User: The target is a bacterial Nudix hydrolase domain-containing protein: MNHTGTVSVGFHNIGTIDDHLLRYAVICSFHGDKLVCVRHHKRSTWEIPGGRRELGESMDETARRELFEETGAEYFDIQSVCEYHVLMNEQYSFGRIYTSNIQVFGELPVSEIVEVKLFEKLPDFLTYPDIQPKLLEKALSLKASETKSFY
The starting design is a 91-residue minibinder: MLTEFEKELIKIMRKDLKKAEKKYKKIYKLVNGMNVRLISERQSKDGKSIRMVFKNESTGIYYEVFSRLKGKRALWSLSRLTKEEVKEIIK

Co-folded model of the target and the binder:
Amino acid sequence: MNHTGTVSVGFHNIGTIDDHLLRYAVICSFHGDKLVCVRHHKRSTWEIPGGRRELGESMDETARRELFEETGAEYFDIQSVCEYHVLMNEQYSFGRIYTSNIQVFGELPVSEIVEVKLFEKLPDFLTYPDIQPKLLEKALSLKASETKSFY
Amino acid sequence: MLTEFEKELIKIMRKDLKKAEKKYKKIYKLVNGMNVRLISERQSKDGKSIRMVFKNESTGIYYEVFSRLKGKRALWSLSRLTKEEVKEIIK
Repeated sequence: MNHTGTVSVGFHNIGTIDDHLLRYAVICSFHGDKLVCVRHHKRSTWEIPGGRRELGESMDETARRELFEETGAEYFDIQSVCEYHVLMNEQYSFGRIYTSNIQVFGELPVSEIVEVKLFEKLPDFLTYPDIQPKLLEKALSLKASETKSFY
Repeated sequence: MLTEFEKELIKIMRKDLKKAEKKYKKIYKLVNGMNVRLISERQSKDGKSIRMVFKNESTGIYYEVFSRLKGKRALWSLSRLTKEEVKEIIK
């Protein structure tokens, strides 16, 4: 780890973090065997779909909204798998990790996201290289149970 | 392995029906034609989301079908549910 700032990521069971502290949804999303990543129009890097909770939303509402807005997903499954924190520059942030199998994509809505792409593995040039690989690794370790997934 | 109800329901979910109401009608026709019971159907206050819970009486498995209108189209999700999740949804 370089020393321009410390970054650590930790994981917690669903329900451990007080709901009012949960601000971010991250949706580790797949189409078939391929990982779905998105690219912000101002960037050349890739990220896992997700985003910030809006006022009045539940976390699940946030996850469904962000998945649609960033990928155009119109038929999918989605399930929460754990909660996480990021400690960076002595500040905590908290989120919930979901997995999804997207079966049908519609048109990409107009948003900050300009491209949706399928990858065999997490790509090399990531917007959040110190965070999102850890989130994906944890999500995959928990995805072994497919009791809610049909795919 | 998918059950027969799951196979038929997934076929309906994958269809690109231009109006959500047509997909609802197909879902209910499938349910009425099989040993499946509607447990709950709830609409959001803004009228744009519907959450349906079904039980396949032959297998005991519960399902959630969720939809939300986005303009002329809708987004859809389908999941199996645990009994605990059903209690929370219909509470």
Where do they meet?

Expert: The binder's fourth strand pairs with the target strand around Glu74 and Phe76. Nearby lie a target helix bearing Arg64 and Phe68, and the target's tail around Phe150. All structures and binding outcomes here are computed, not measured.

User: Binder Leu75, on the fourth strand, rests against target Phe68, Glu74 and Phe76. Does Leu75 to Ile strengthen binding?

Expert: No, predicted binding stays about the same. The equally large isoleucine touches the same residues. The starting design remains the parent, on which the next substitution is made.

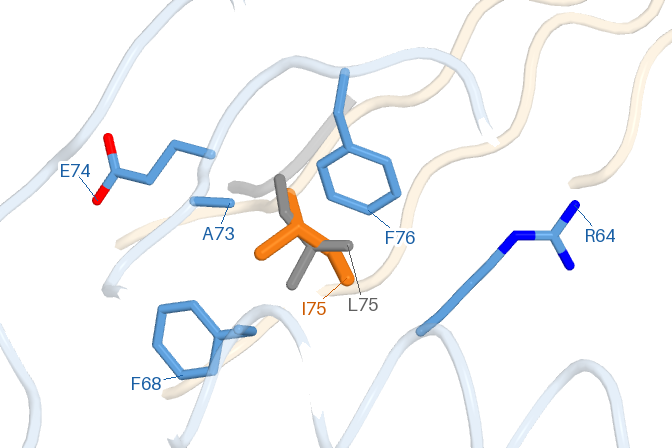
Leu75 to Ile near target Phe68, Glu74 and Phe76, with the old side chain gray, the new orange and target residues blue. In every panel, a dashed line is a polar contact in that particular model; a bond that most other predictions lack is treated as absent in the text.

User: On that strand, binder Leu78 contacts target Phe150. What happens with Leu78 to Glu?

Expert: Binding probably deteriorates. No reliable pose emerges, but a charge may be a poor partner for that aromatic ring.

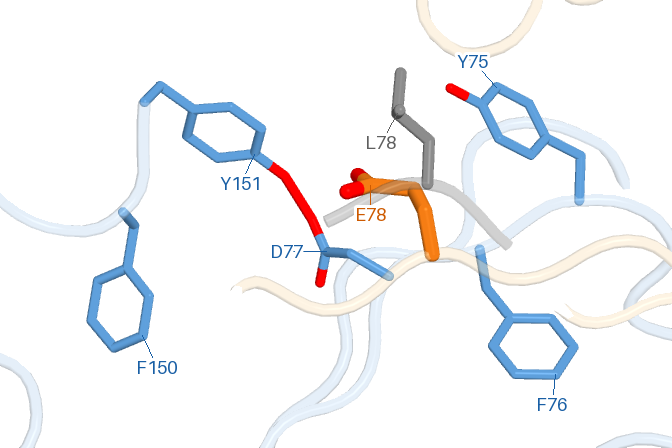
Leu78 to Glu, with target Tyr75, Asp77 and Phe150.

User: Binder Lys70, on the third strand, touches target Phe68. Say what Lys70 to Phe does.

Expert: It tightens the predicted interaction, and this design becomes the parent. The ring meets target Arg65 and Phe68, and probably suits them better than a positive charge. Binder Arg73 gains target Phe68 and Glu107, while binder Leu75 loses target Glu74.

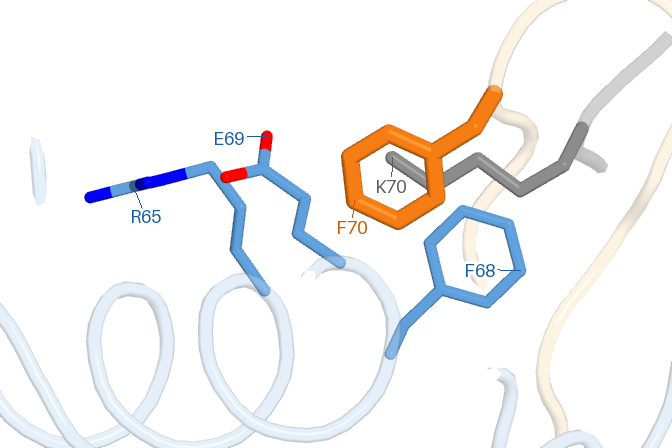
Lys70 to Phe, with target Arg65 and Phe68.

User: Binder Leu75 now touches target Phe68 and Phe76. Tag Leu75 to Val: better, worse or tie.

Expert: Better, by prediction, so it carries forward. Valine keeps both contacts and restores target Glu74, though binder Leu78 and Ser79 lose hydrogen bonds to the target backbone. Since isoleucine ties on the earlier parent, smaller size may matter more than branching.

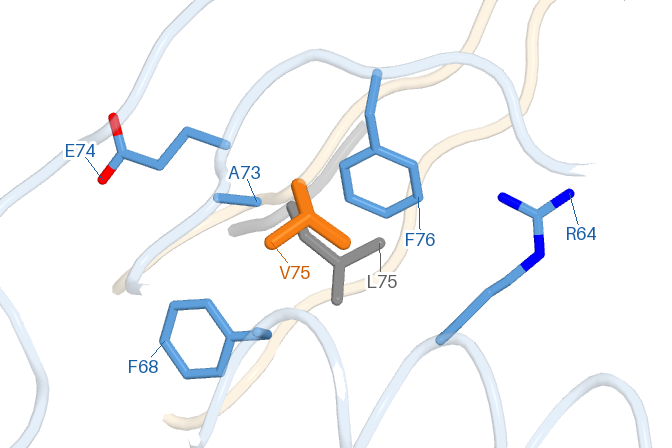
Leu75 to Val, with target Phe68, Glu74 and Phe76.

User: Binder Lys7, on the first helix, has no lasting target contact. Does Lys7 to Ile strengthen binding?

Expert: No, modelled binding is much the same, and the parent stays. Isoleucine doesn't engage the target either.

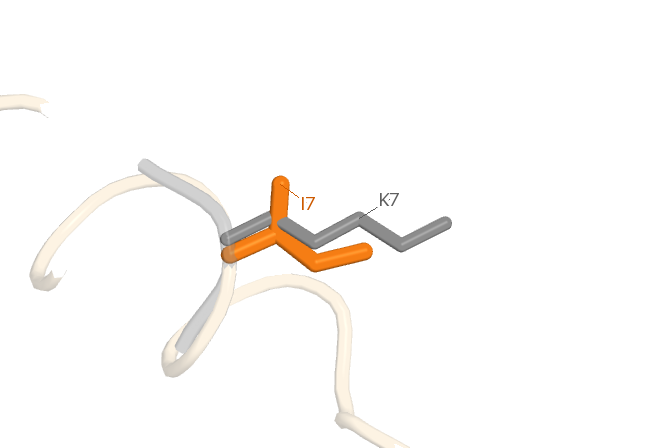
Lys7 to Ile, with no target residue close enough to draw.

User: Binder Ser79, on the fourth strand, grazes target Phe150. What happens with Ser79 to Trp?

Expert: Binding is expected to deteriorate. Tryptophan reaches target Asp77, Ile78 and Gln79, and these added contacts don't explain the decline.

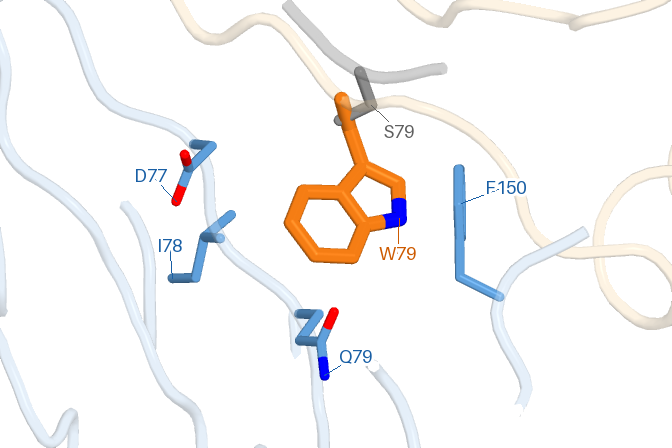
Ser79 to Trp, with target Asp77, Ile78 and Gln79.

User: Binder Leu2, in the opening loop, only brushes target Phe150. Say what Leu2 to Gly does.

Expert: It loosens the computed interaction. Glycine holds no contact, binder Glu6 and Tyr63 lose target Phe150, and binder Ile10 loses target Tyr151. Leucine may help organize the surface that receives the tail.

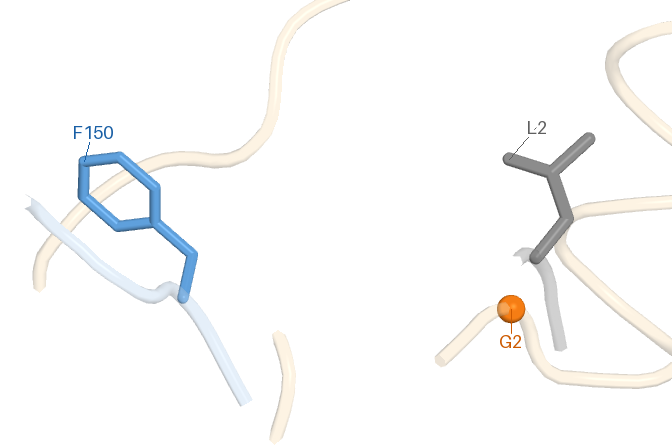
Leu2 to Gly, with target Phe150.

User: Binder Ile10, on the first helix, lies against target Phe150 and Tyr151. Is Ile10 to Val better, worse or a tie?

Expert: A predicted tie, so isoleucine stays. Valine keeps both contacts, suggesting the missing carbon matters little.

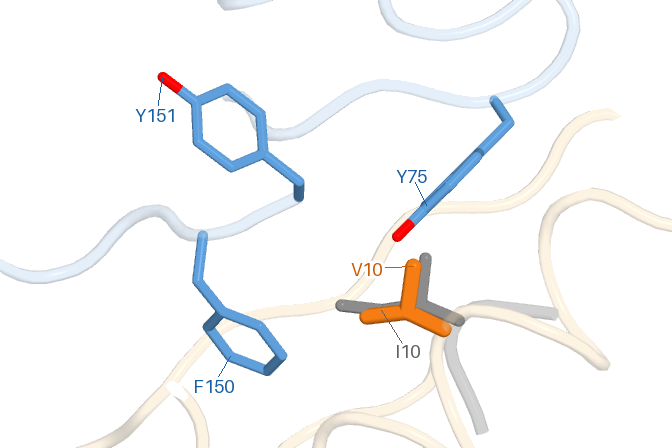
Ile10 to Val, with target Phe150 and Tyr151.

User: Binder Val75 meets target Phe68, Glu74 and Phe76. Does Val75 to Pro strengthen binding?

Expert: No, predicted binding gets far weaker. The binder docks differently, with proline touching only target Phe68. Proline restricts the backbone and lacks an amide hydrogen, so it likely distorts the pairing strand.

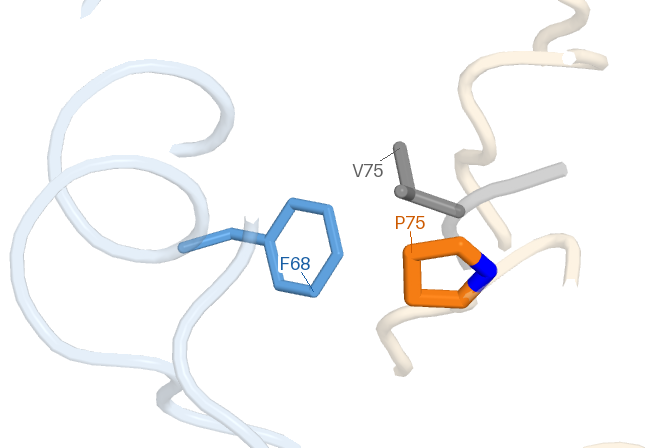
Val75 to Pro near target Phe68, with the parent overlaid on the new pose.

User: What happens when binder Leu78, against target Phe150, changes to Asp?

Expert: Modelled binding deteriorates. The pose shifts, and aspartate hydrogen-bonds to target Tyr75, touches Asp77 and pairs its backbone with Phe76 and Ile78. Binder Tyr24 and Ile27 gain target Tyr75, but binder Met13 loses it, and binder Glu6 and Ile10 lose tail contacts. The polar gains apparently don't repay the lost packing.

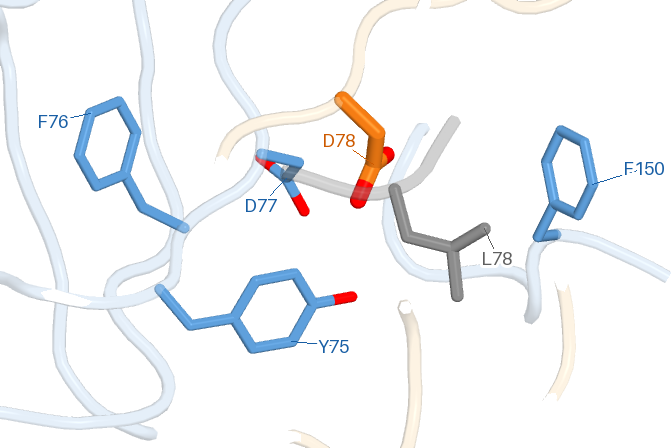
Leu78 to Asp, with target Tyr75, Phe76, Asp77 and Phe150.

User: Binder Ser77, on the fourth strand, hydrogen-bonds to target Arg64 and touches Phe76. Say what Ser77 to Tyr does.

Expert: It greatly loosens the predicted interaction. In a different pose, tyrosine contacts target Arg64, Arg65, Phe68, Glu74 and Phe76, without the hydrogen bond. The original arrangement probably has no room for the ring.

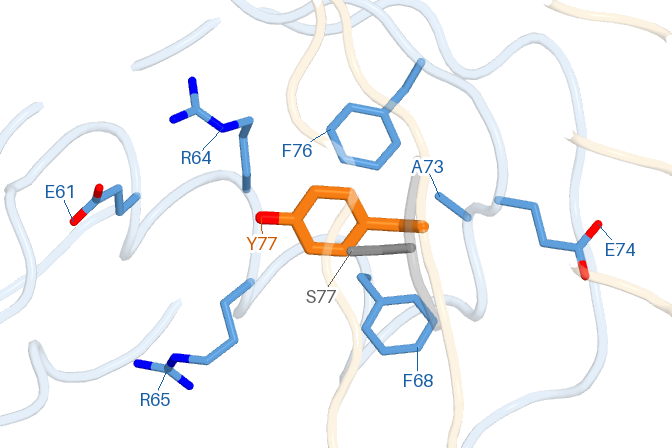
Ser77 to Tyr near target Arg64, Phe68 and Phe76, with the parent overlaid on the new pose.

User: Binder Phe66, on the third strand, leans on target Arg64. Tag Phe66 to Tyr: better, worse or tie.

Expert: Far better in the prediction, making this design the parent. Tyrosine still meets target Arg64, while binder Leu78 gains backbone hydrogen bonds with target Phe76 and Ile78, and binder Ser79 bonds to the backbone of target Ile78. Longer strand pairing may explain the gain, though how the hydroxyl promotes it is unclear.

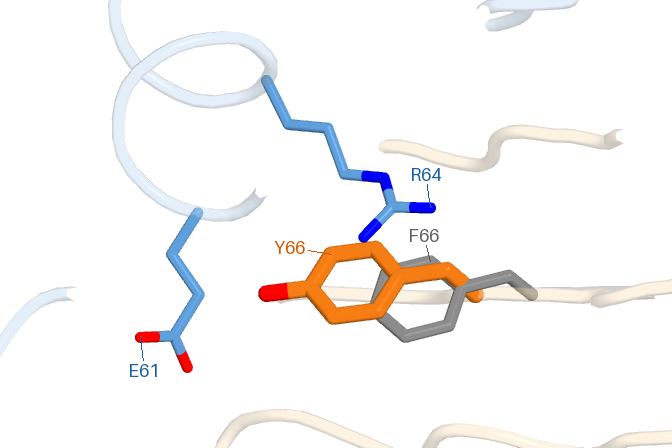
Phe66 to Tyr, with target Glu61 and Arg64.

User: Binder Arg80, on the fourth strand, hydrogen-bonds to the backbone of target Thr147, Lys148 and Ser149, and lies against Lys148 and Phe150. Does Arg80 to Pro strengthen binding?

Expert: No, computed binding gets much weaker. Proline touches target Gln79 and Phe150 but cannot donate those bonds. Binder Leu2 and Glu6 lose target Phe150, and binder Glu85 loses its salt bridge to target Lys148. Arginine likely anchors the tail.

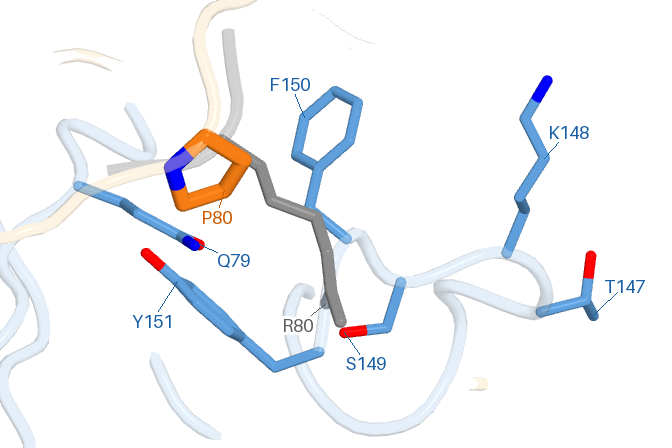
Arg80 to Pro, with target Gln79 and Thr147 through Tyr151.

User: In this parent, binder Val75 still contacts target Phe68, Glu74 and Phe76. What happens with Val75 to Pro here?

Expert: Binding is predicted to deteriorate sharply. Again the pose changes and proline retains only target Phe68, suggesting the longer pairing cannot rescue a distorted strand.

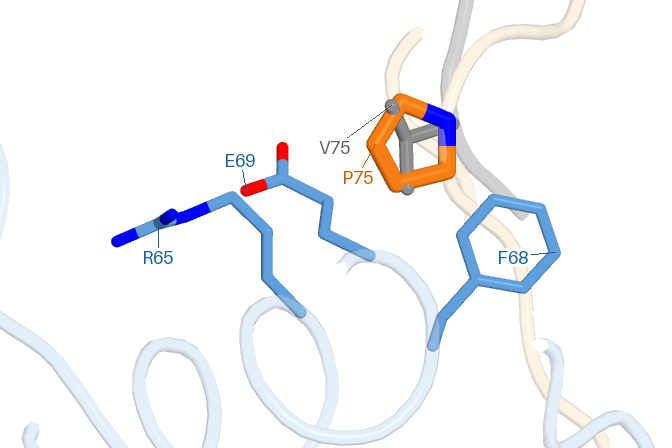
Val75 to Pro near target Arg65, Phe68 and Glu69, with the parent overlaid on the new pose.

User: Binder Phe70 rests on target Arg65 and Phe68. Say what Phe70 to Tyr does.

Expert: Nothing notable; the modelled interaction holds, and the parent stays. Tyrosine keeps target Phe68 but not Arg65, so the aromatic contact may be what counts.

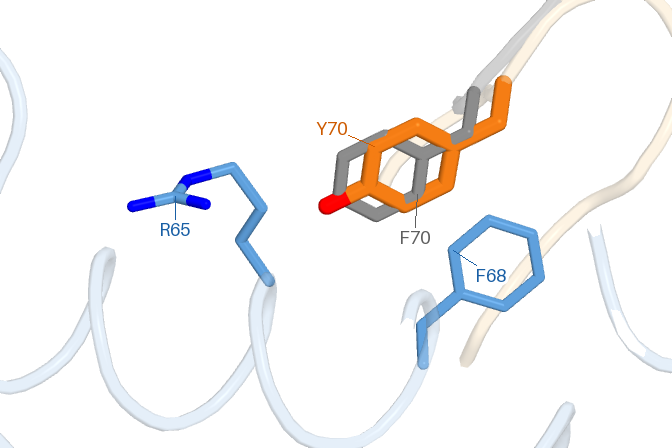
Phe70 to Tyr, with target Arg65 and Phe68.

User: Binder Leu78 now pairs with target Phe76 and Ile78 while touching Phe150. Tag Leu78 to Phe: better, worse or tie.

Expert: Worse, by prediction. The pairing survives, but the ring contacts target Tyr75 and Asp77 instead of Phe150. Binder Ile10 and Trp76 gain target Tyr75, binder Arg14 loses it, and binder Leu2 and Glu6 lose target Phe150. Leucine's shape seems to matter as well as its hydrophobicity.

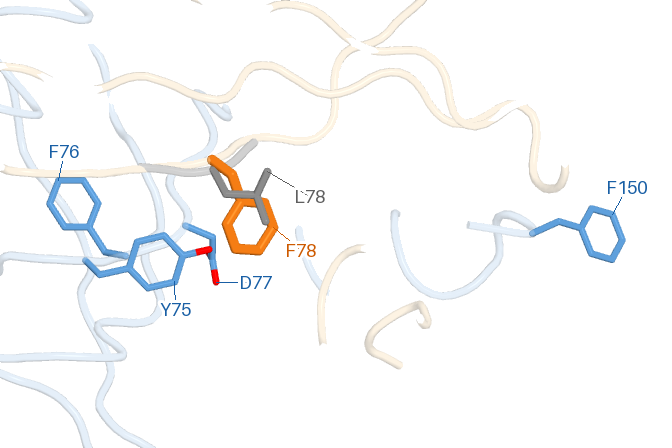
Leu78 to Phe, with target Tyr75, Asp77 and Phe150.

User: Binder Ser77 still bonds to target Arg64 and touches Phe76. Does Ser77 to Leu strengthen binding?

Expert: No, predicted binding gets far weaker. The pose is too uncertain to interpret, but as with tyrosine, added bulk and loss of serine's hydrogen bond are plausible causes.

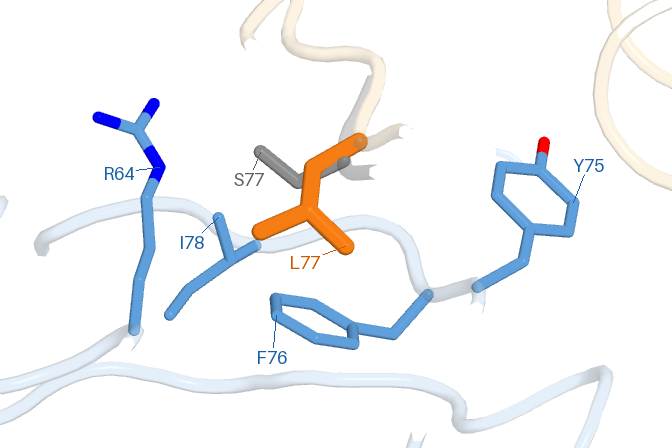
Ser77 to Leu, overlaid on the parent's pose near target Arg64 and Phe76.

User: Which design is best overall?

Expert: The one combining Lys70 to Phe, Leu75 to Val and Phe66 to Tyr. Its interface is confidently modelled, and it is predicted to bind far better than the start: MLTEFEKELIKIMRKDLKKAEKKYKKIYKLVNGMNVRLISERQSKDGKSIRMVFKNESTGIYYEVYSRLFGKRAVWSLSRLTKEEVKEIIK

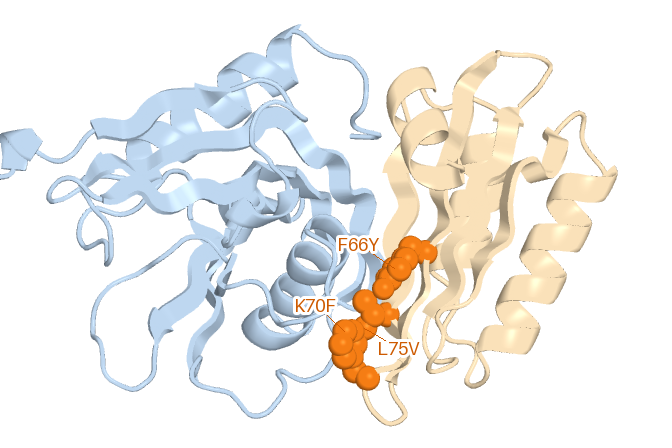
The final complex, with the target pale blue, the binder pale orange and substituted side chains as orange spheres.

User: What does this target want from a binder?

Expert: The predictions favor a binder strand that pairs through Trp76 and Leu78 with the backbone of target Glu74, Phe76 and Ile78. Along the binder strand, they favor compact, hydrophobic valine at 75, small, hydrogen-bonding serine at 77, leucine at 78 against target Phe150, and arginine at 80 to hold the target's tail. Facing the target helix, they favor tyrosine at binder position 66, against target Arg64, and an aromatic ring at binder position 70, against target Phe68.

In the binder, they disfavor proline at 75 or 80, bulky side chains at 77, acids or phenylalanine at 78, tryptophan at 79 and glycine at 2. New contacts alone don't ensure better predicted binding, especially when the pose moves or contacts with target Phe150 are lost.